Stepwise mutation of a minibinder against a DUF4224 domain-containing protein

The target is a DUF4224 domain-containing protein from Nevskiaceae.

Target sequence: MNAQQIDHIKQEHGLAKKLSKSQTVVMNWLGKGWQAYCVSGTRVEVNGNPVGTTATMASLEKLGLIEKIGVAAWQATEAGKQ

Starting binder sequence: SLSDAEMLRRYNAALAAAMRRLGVSVPSENAPPSTVSAILSRLSEETFERVIEEAGDVLEEAARQ

Predicted starting complex, target first:
């Protein structure tokens, strides 16, 4: 296995766990057990602090890291807490 | 293992620092979170996202110290 093959494998595993900075902000909150709420239009807050948009939440939901707990509320899944 | 209050304080500070770095109007010192949120709610989605990203960078930099 040459160095390029090793880098490819690491990149695949890193991509599976690498989040955008917006996604990371959200997961820093929700991973600790906080809940996120859509408060207006596409804007999402945790404990009154803006953390992202509904697009951010949709992408994290698709990754299996968060789940809805209401019509406009989210929490981390078990995977998202790790 | 930060307390919730300390995490909130650090995040609010990070938002303010991010707004300053990006040239977004920052309210007076120690403005309450509701005032910061109101300013951010008026930003374009692009600028809002940049502020959130920059706040993440501020927090990451602080964690390395």
């Amino acid at each position: 296995m040459n160095a390029q093959q090793i880098d490819h494998i690491k990149q695949e595993h890193g991509l599976a766990k690498k989040l955008s900075k917006s996604q990371t902000v959200v997961m820093n909150w929700l991973g600790k057990g906080w809940q996120a709420y859509c408060v207006s239009g596409t804007r999402v807050e945790v404990n009154g602090n803006p953390v992202g948009t509904t697009a951010t939440m949709a992408s994290l939901e698709k990754l299996g890291l968060i789940e809805k707990i209401g019509v406009a509320a989210w929490q981390a899944t078990e995977a998202g807490k790790q | 293992s930060l307390s919730d209050a300390e995490m909130l304080r650090r995040y609010n500070a990070a938002l303010a620092a991010a707004m300053r770095r990006l040239g977004v109007s920052v309210p007076s010192e120690n403005a309450p979170p509701s005032t910061v949120s109101a300013i951010l709610s008026r930003l374009s989605e692009e600028t809002f996202e940049r502020v959130i990203e920059e706040a993440g960078d501020v927090l990451e930099e602080a964690a390395r110290q």

All structures and binding effects described here are computed, not measured.

The first step changes L to M at binder position 8, in helix 1, where the leucine rests against target W29. The mutation is a predicted gain for binding, and the variant becomes the current lead. M8 keeps that contact and also reaches target N47. Its flexibility may improve the fit, although the contacts give no firm explanation.

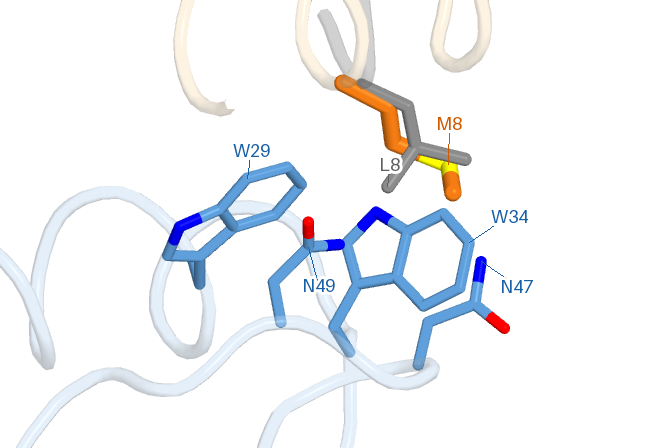
L to M at position 8, with the old side chain in gray, the new one in orange, and target W29, W34, N47 and N49 in blue. Only one of the repeated predictions is pictured each time, with dashes for its possible hydrogen bonds; only those that persist from model to model count as bonds in the text.

Step 2 changes E to Y at position 45, in helix 3, where the binder's glutamate hydrogen-bonds to target T42. In this variant, predicted binding is far weaker than in the current lead. No reliable bound arrangement emerges, so any reason is tentative: the site may need an acidic group, which tyrosine lacks.

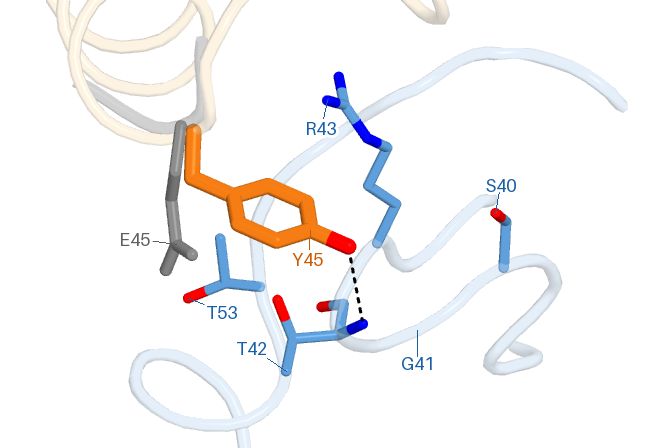
E to Y at position 45, near target T42, R43 and T53.

Step 3 changes F to L at position 48, in helix 3, where the ring lies across target R43, P50, G52 and T53. The computed effect on binding is unfavorable. Of these partners, leucine retains only R43, and the backbone hydrogen bond between binder L43 and target R43 also disappears. The smaller side chain probably cannot span the patch.

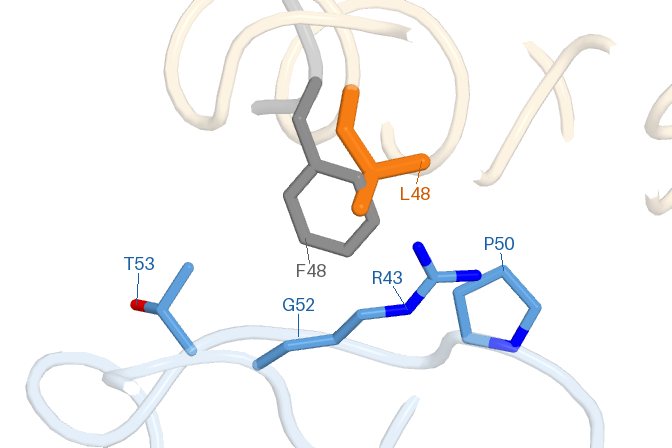
F to L at position 48, with target R43, P50, G52 and T53.

Step 4 changes Y to M at position 11, in helix 1. The tyrosine contacts target V25, W29, N49, P50 and V51 and hydrogen-bonds to the P50 backbone. For this mutation, the predicted binding verdict is unfavorable. The variant cannot be placed on the target with confidence, plausibly because methionine supplies neither the broad ring nor the hydroxyl.

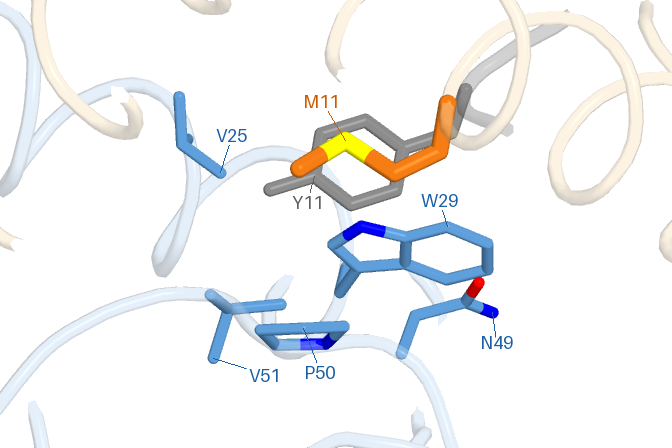
Y to M at position 11, among target V25, W29, N49, P50 and V51.

Step 5 changes M to F at position 7, in helix 1, where the methionine touches target N28, W29 and K32. Predicted affinity increases greatly relative to the current lead, and the mutation is carried forward. F7 sits against target W29, K32 and now W34. A rigid aromatic ring likely suits a surface formed by two tryptophans and the hydrocarbon stem of a lysine.

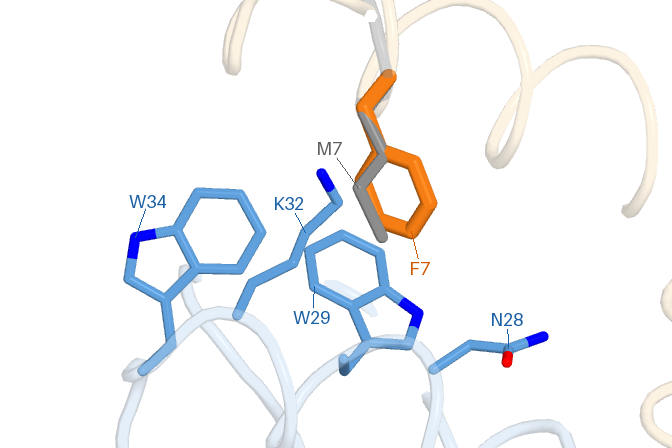
M to F at position 7, with target N28, W29, K32 and W34.

Step 6 changes F to L at position 7, replacing the ring that meets target W29, K32 and W34. The mutation is a large predicted loss for binding, so F7 stays. Leucine still touches W29 and K32 but misses W34, apparently giving up the aromatic contact without offering anything in exchange.

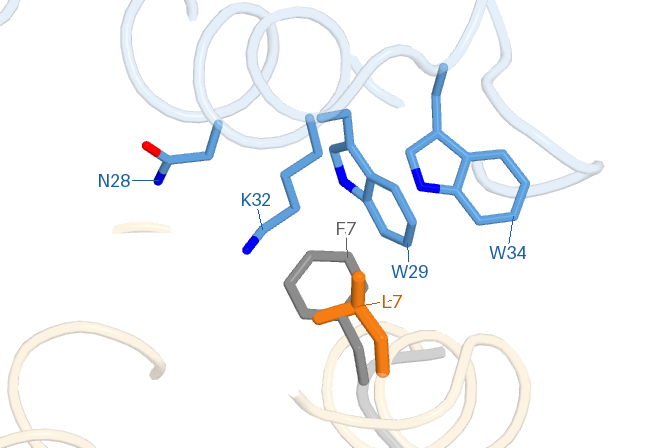
F to L at position 7, beside target N28, W29, K32 and W34.

Step 7 changes G to L at position 56, in helix 3, where the glycine only grazes target V25. In this variant, modelled binding is stronger than in the current lead, and the mutation is kept. L56 nestles against target K21, T24 and V25, while binder E49 gains a hydrogen bond to target S22. Leucine probably fills unused space against the target helix and may also steady the binder's own helix.

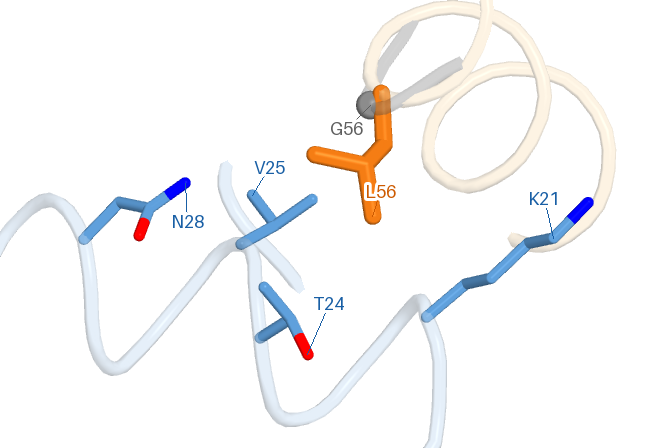
G to L at position 56, facing target K21, T24, V25 and N28.

Step 8 changes F to N at position 48, where the ring covers target R43, P50, G52 and T53. The computed effect on binding is strongly unfavorable. No dependable complex is obtained, and a small polar amide seems a poor substitute for a wide nonpolar face.

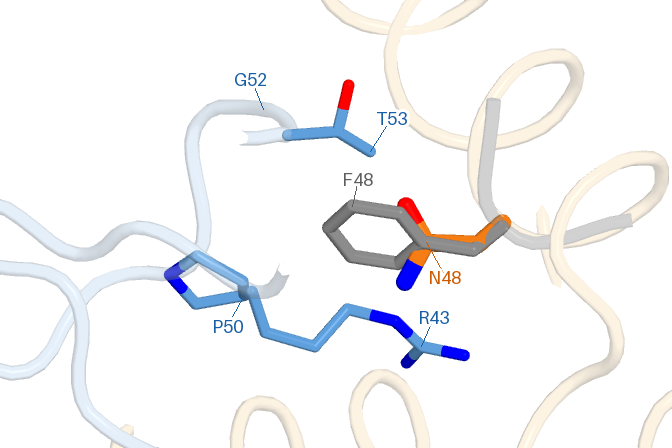
F to N at position 48, overlaid on the earlier design's pose with target R43, P50, G52 and T53.

Step 9 changes D to A at position 4, in helix 1, where the aspartate forms a salt bridge with target K32 and touches target W34. The predicted binding verdict here is unfavorable. Alanine preserves the W34 contact but cannot pair with the lysine, which suggests that the negative charge is useful.

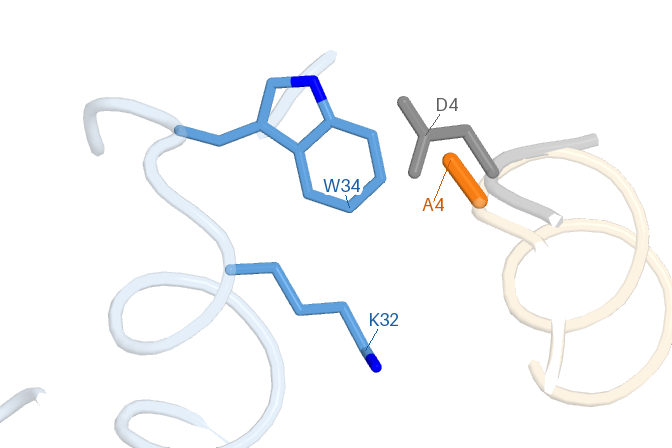
D to A at position 4, next to target K32 and W34.

Step 10 changes S to R at position 37, in helix 2, where the serine hydrogen-bonds to target E45. Predicted affinity increases, and this variant becomes the current lead. R37 forms a salt bridge with target E45 and lies along both that residue and target P50. Charge pairing and the longer side chain likely outweigh the lost contact between binder L15 and target P50.

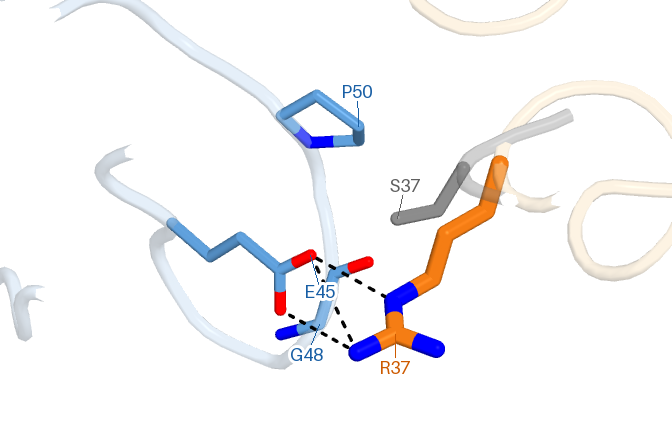
S to R at position 37, with target E45, G48 and P50.

Step 11 changes F to D at position 7, whose ring now contacts target N28, W29, K32 and W34. The mutation is predicted to make little difference to binding, and F7 is retained. D7 touches target W29 and forms a salt bridge with target K32, while binder D4 loses its own bridge to that lysine. The new pairing may offset the missing ring, but the contacts do not fully explain the tolerance.

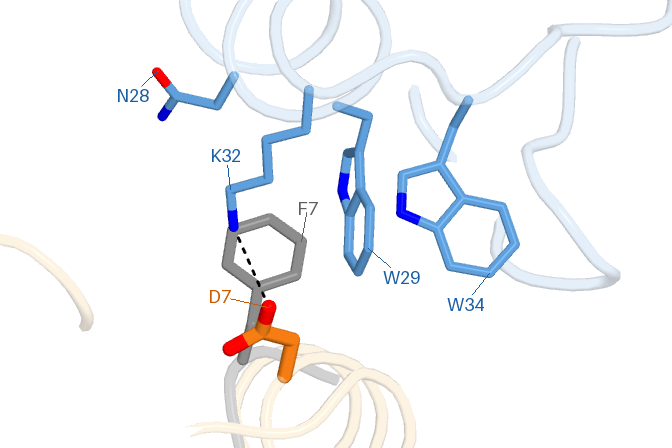
F to D at position 7, near target N28, W29, K32 and W34.

Step 12 changes E to H at position 49, in helix 3, where the glutamate hydrogen-bonds to target S22 and T53 and leans on the latter. In this variant, binding is expected to be far weaker than in the current lead. Its placement on the target is uncertain. Histidine probably cannot link the two hydroxyl-bearing residues as a flexible, acidic side chain does.

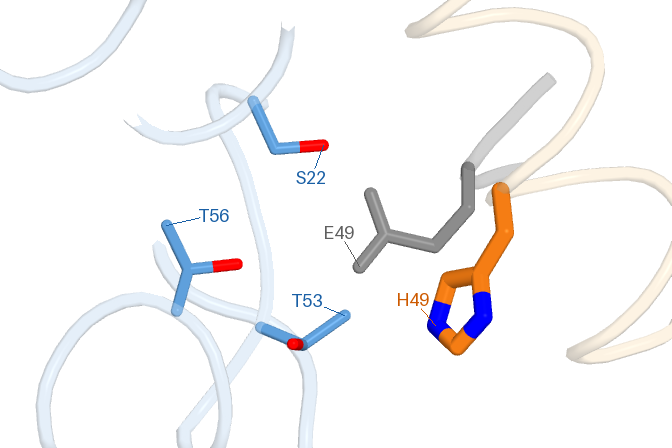
E to H at position 49, with target S22, T53 and T56.

Step 13 changes F to H at position 48, over target R43, P50, G52 and T53. The modelled effect on binding is strongly unfavorable. The variant has no well-defined binding mode, suggesting that aromatic character is insufficient when the ring is smaller and more polar.

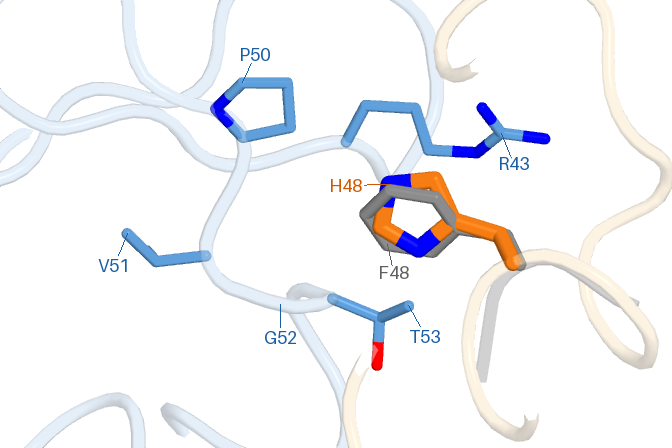
F to H at position 48, overlaid on the earlier design's pose with target R43, P50, G52 and T53.

Step 14 changes R to K at position 37, where the arginine pairs with target E45 and touches target P50. For this mutation, the predicted binding verdict is neutral, and R37 stays. Lysine preserves both the salt bridge and the proline contact, so either long, positively charged side chain appears to serve.

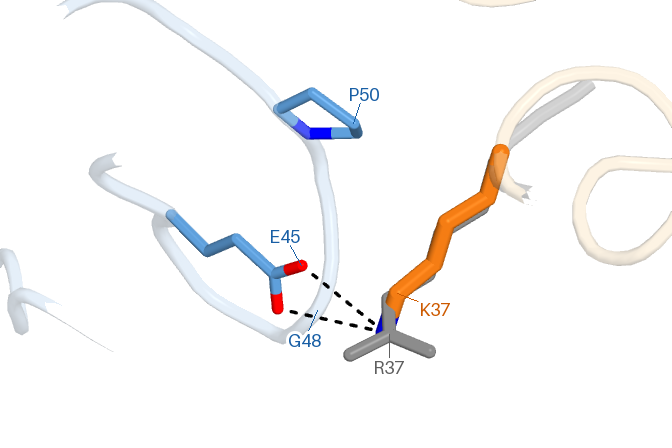
R to K at position 37, beside target E45, G48 and P50.

Step 15 changes M to I at position 8, where the methionine now lies against target W29 and W34. Computed affinity roughly matches that of the current lead, which keeps M8. Isoleucine touches both tryptophans, which may explain the similar result. Nearby, target N49 trades its contact with binder Y11 for a hydrogen bond with binder N12.

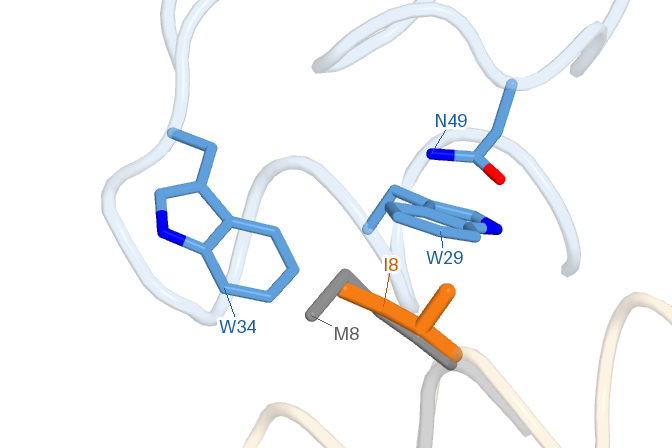
M to I at position 8, with target W29, W34 and N49.

Step 16 changes E to D at position 45, where the binder's glutamate hydrogen-bonds to target T42 and touches target T53. The mutation is predicted to leave binding about the same and is not adopted. Aspartate keeps the hydrogen bond and exchanges the T53 contact for a salt bridge with target R43. The carboxylate seems to matter more than side-chain length.

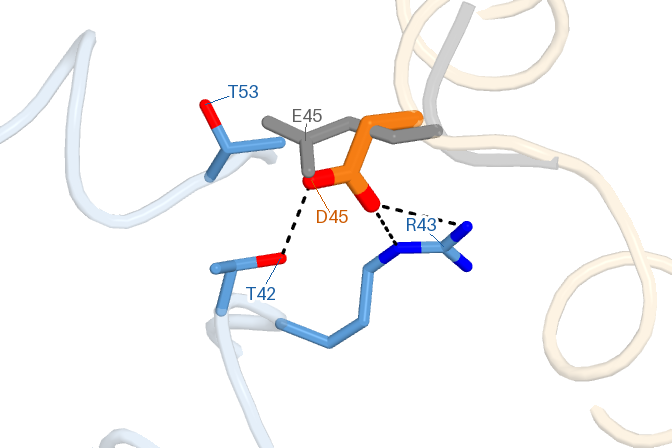
E to D at position 45, facing target T42, R43 and T53.

Step 17 changes E to W at position 53, in helix 3, where the glutamate rests against target K21 and hydrogen-bonds to target S22. In this variant, predicted binding is much weaker than in the current lead. No trustworthy bound structure results. The bulky indole may crowd this polar site, and it cannot accept hydrogen bonds as a carboxylate does.

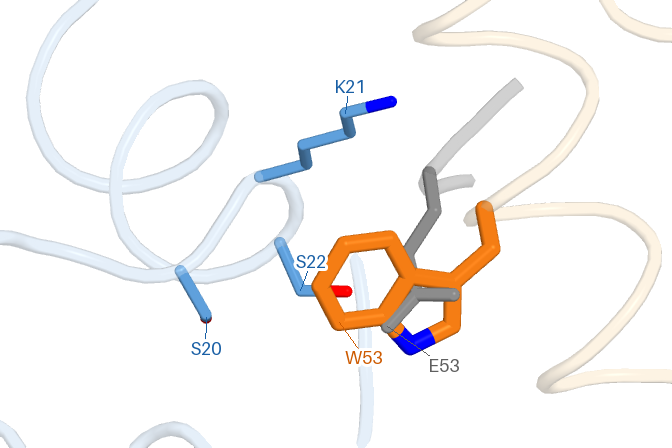
E to W at position 53, near target S20, K21 and S22.

Step 18 changes F to Y at position 48, adding a hydroxyl to the ring that meets target R43, P50, G52 and T53. The computed effect on binding is strongly unfavorable. The complex is too uncertain for its contacts to be read, but the hydroxyl may lack either room or a hydrogen-bond partner.

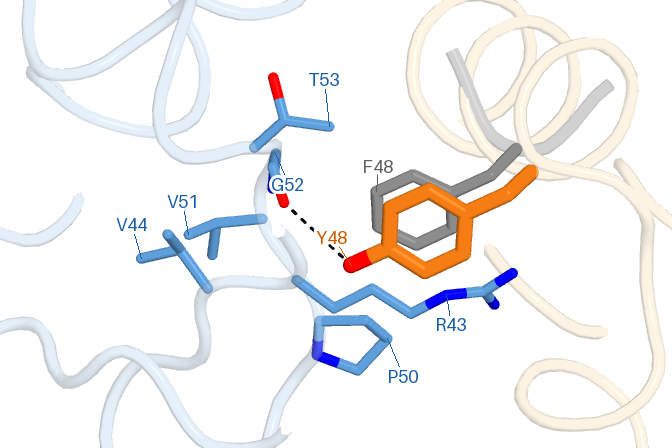
F to Y at position 48, among target R43, V44, P50, V51, G52 and T53.

Step 19 changes E to K at binder position 45, where the glutamate contacts target T42 and T53. Predicted affinity decreases sharply relative to the current lead, and the glutamate stays. The variant finds no convincing position on the target. Loss of the carboxylate is a likely cause, perhaps compounded by repulsion from target R43.

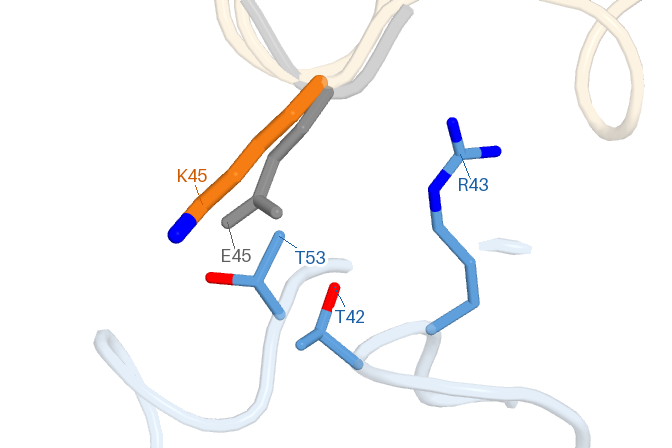
E to K at position 45, overlaid on the earlier design's pose with target T42, R43 and T53.

The best design overall combines M to F at position 7, L to M at position 8, S to R at position 37 and G to L at position 56. It is predicted to bind far better than the starting binder, with a confidently modelled interface.

Final binder sequence: SLSDAEFMRRYNAALAAAMRRLGVSVPSENAPPSTVRAILSRLSEETFERVIEEALDVLEEAARQ

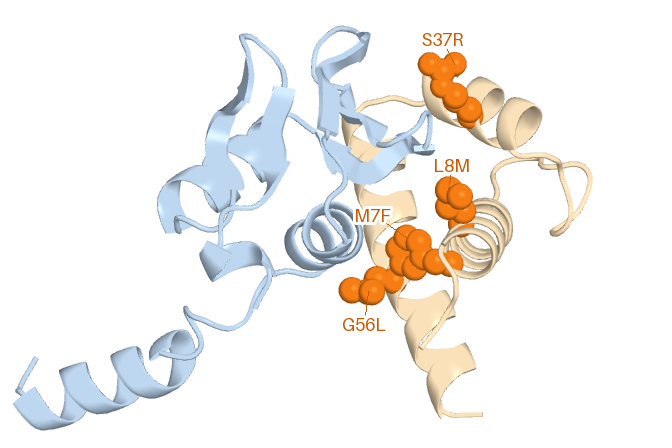
The final complex, with the target in pale blue, the binder in pale orange and the side chains that differ from the start as orange spheres.

In binder helix 1, the predictions favor phenylalanine at position 7 and methionine or isoleucine at 8, against target W29 and W34. Leucine does less well at both, although aspartate is tolerated at 7. They also favor aspartate at 4, paired with target K32, and tyrosine at 11, bonded to the backbone of target P50. In helix 2, they favor arginine or lysine at 37, opposite target E45, while binder L40 and the loop residue L43 make backbone hydrogen bonds with target R43.

In helix 3, the predictions favor an acidic residue at 45 near target T42 and R43, glutamates at 49 and 53 around target S22, and leucine over glycine at 56, which joins binder I52 against target V25. Position 48 prefers phenylalanine to every alternative tried, with leucine costing less than asparagine, histidine or tyrosine. Other choices to avoid, given their large predicted losses, are tyrosine or lysine at 45, histidine at 49 and tryptophan at 53.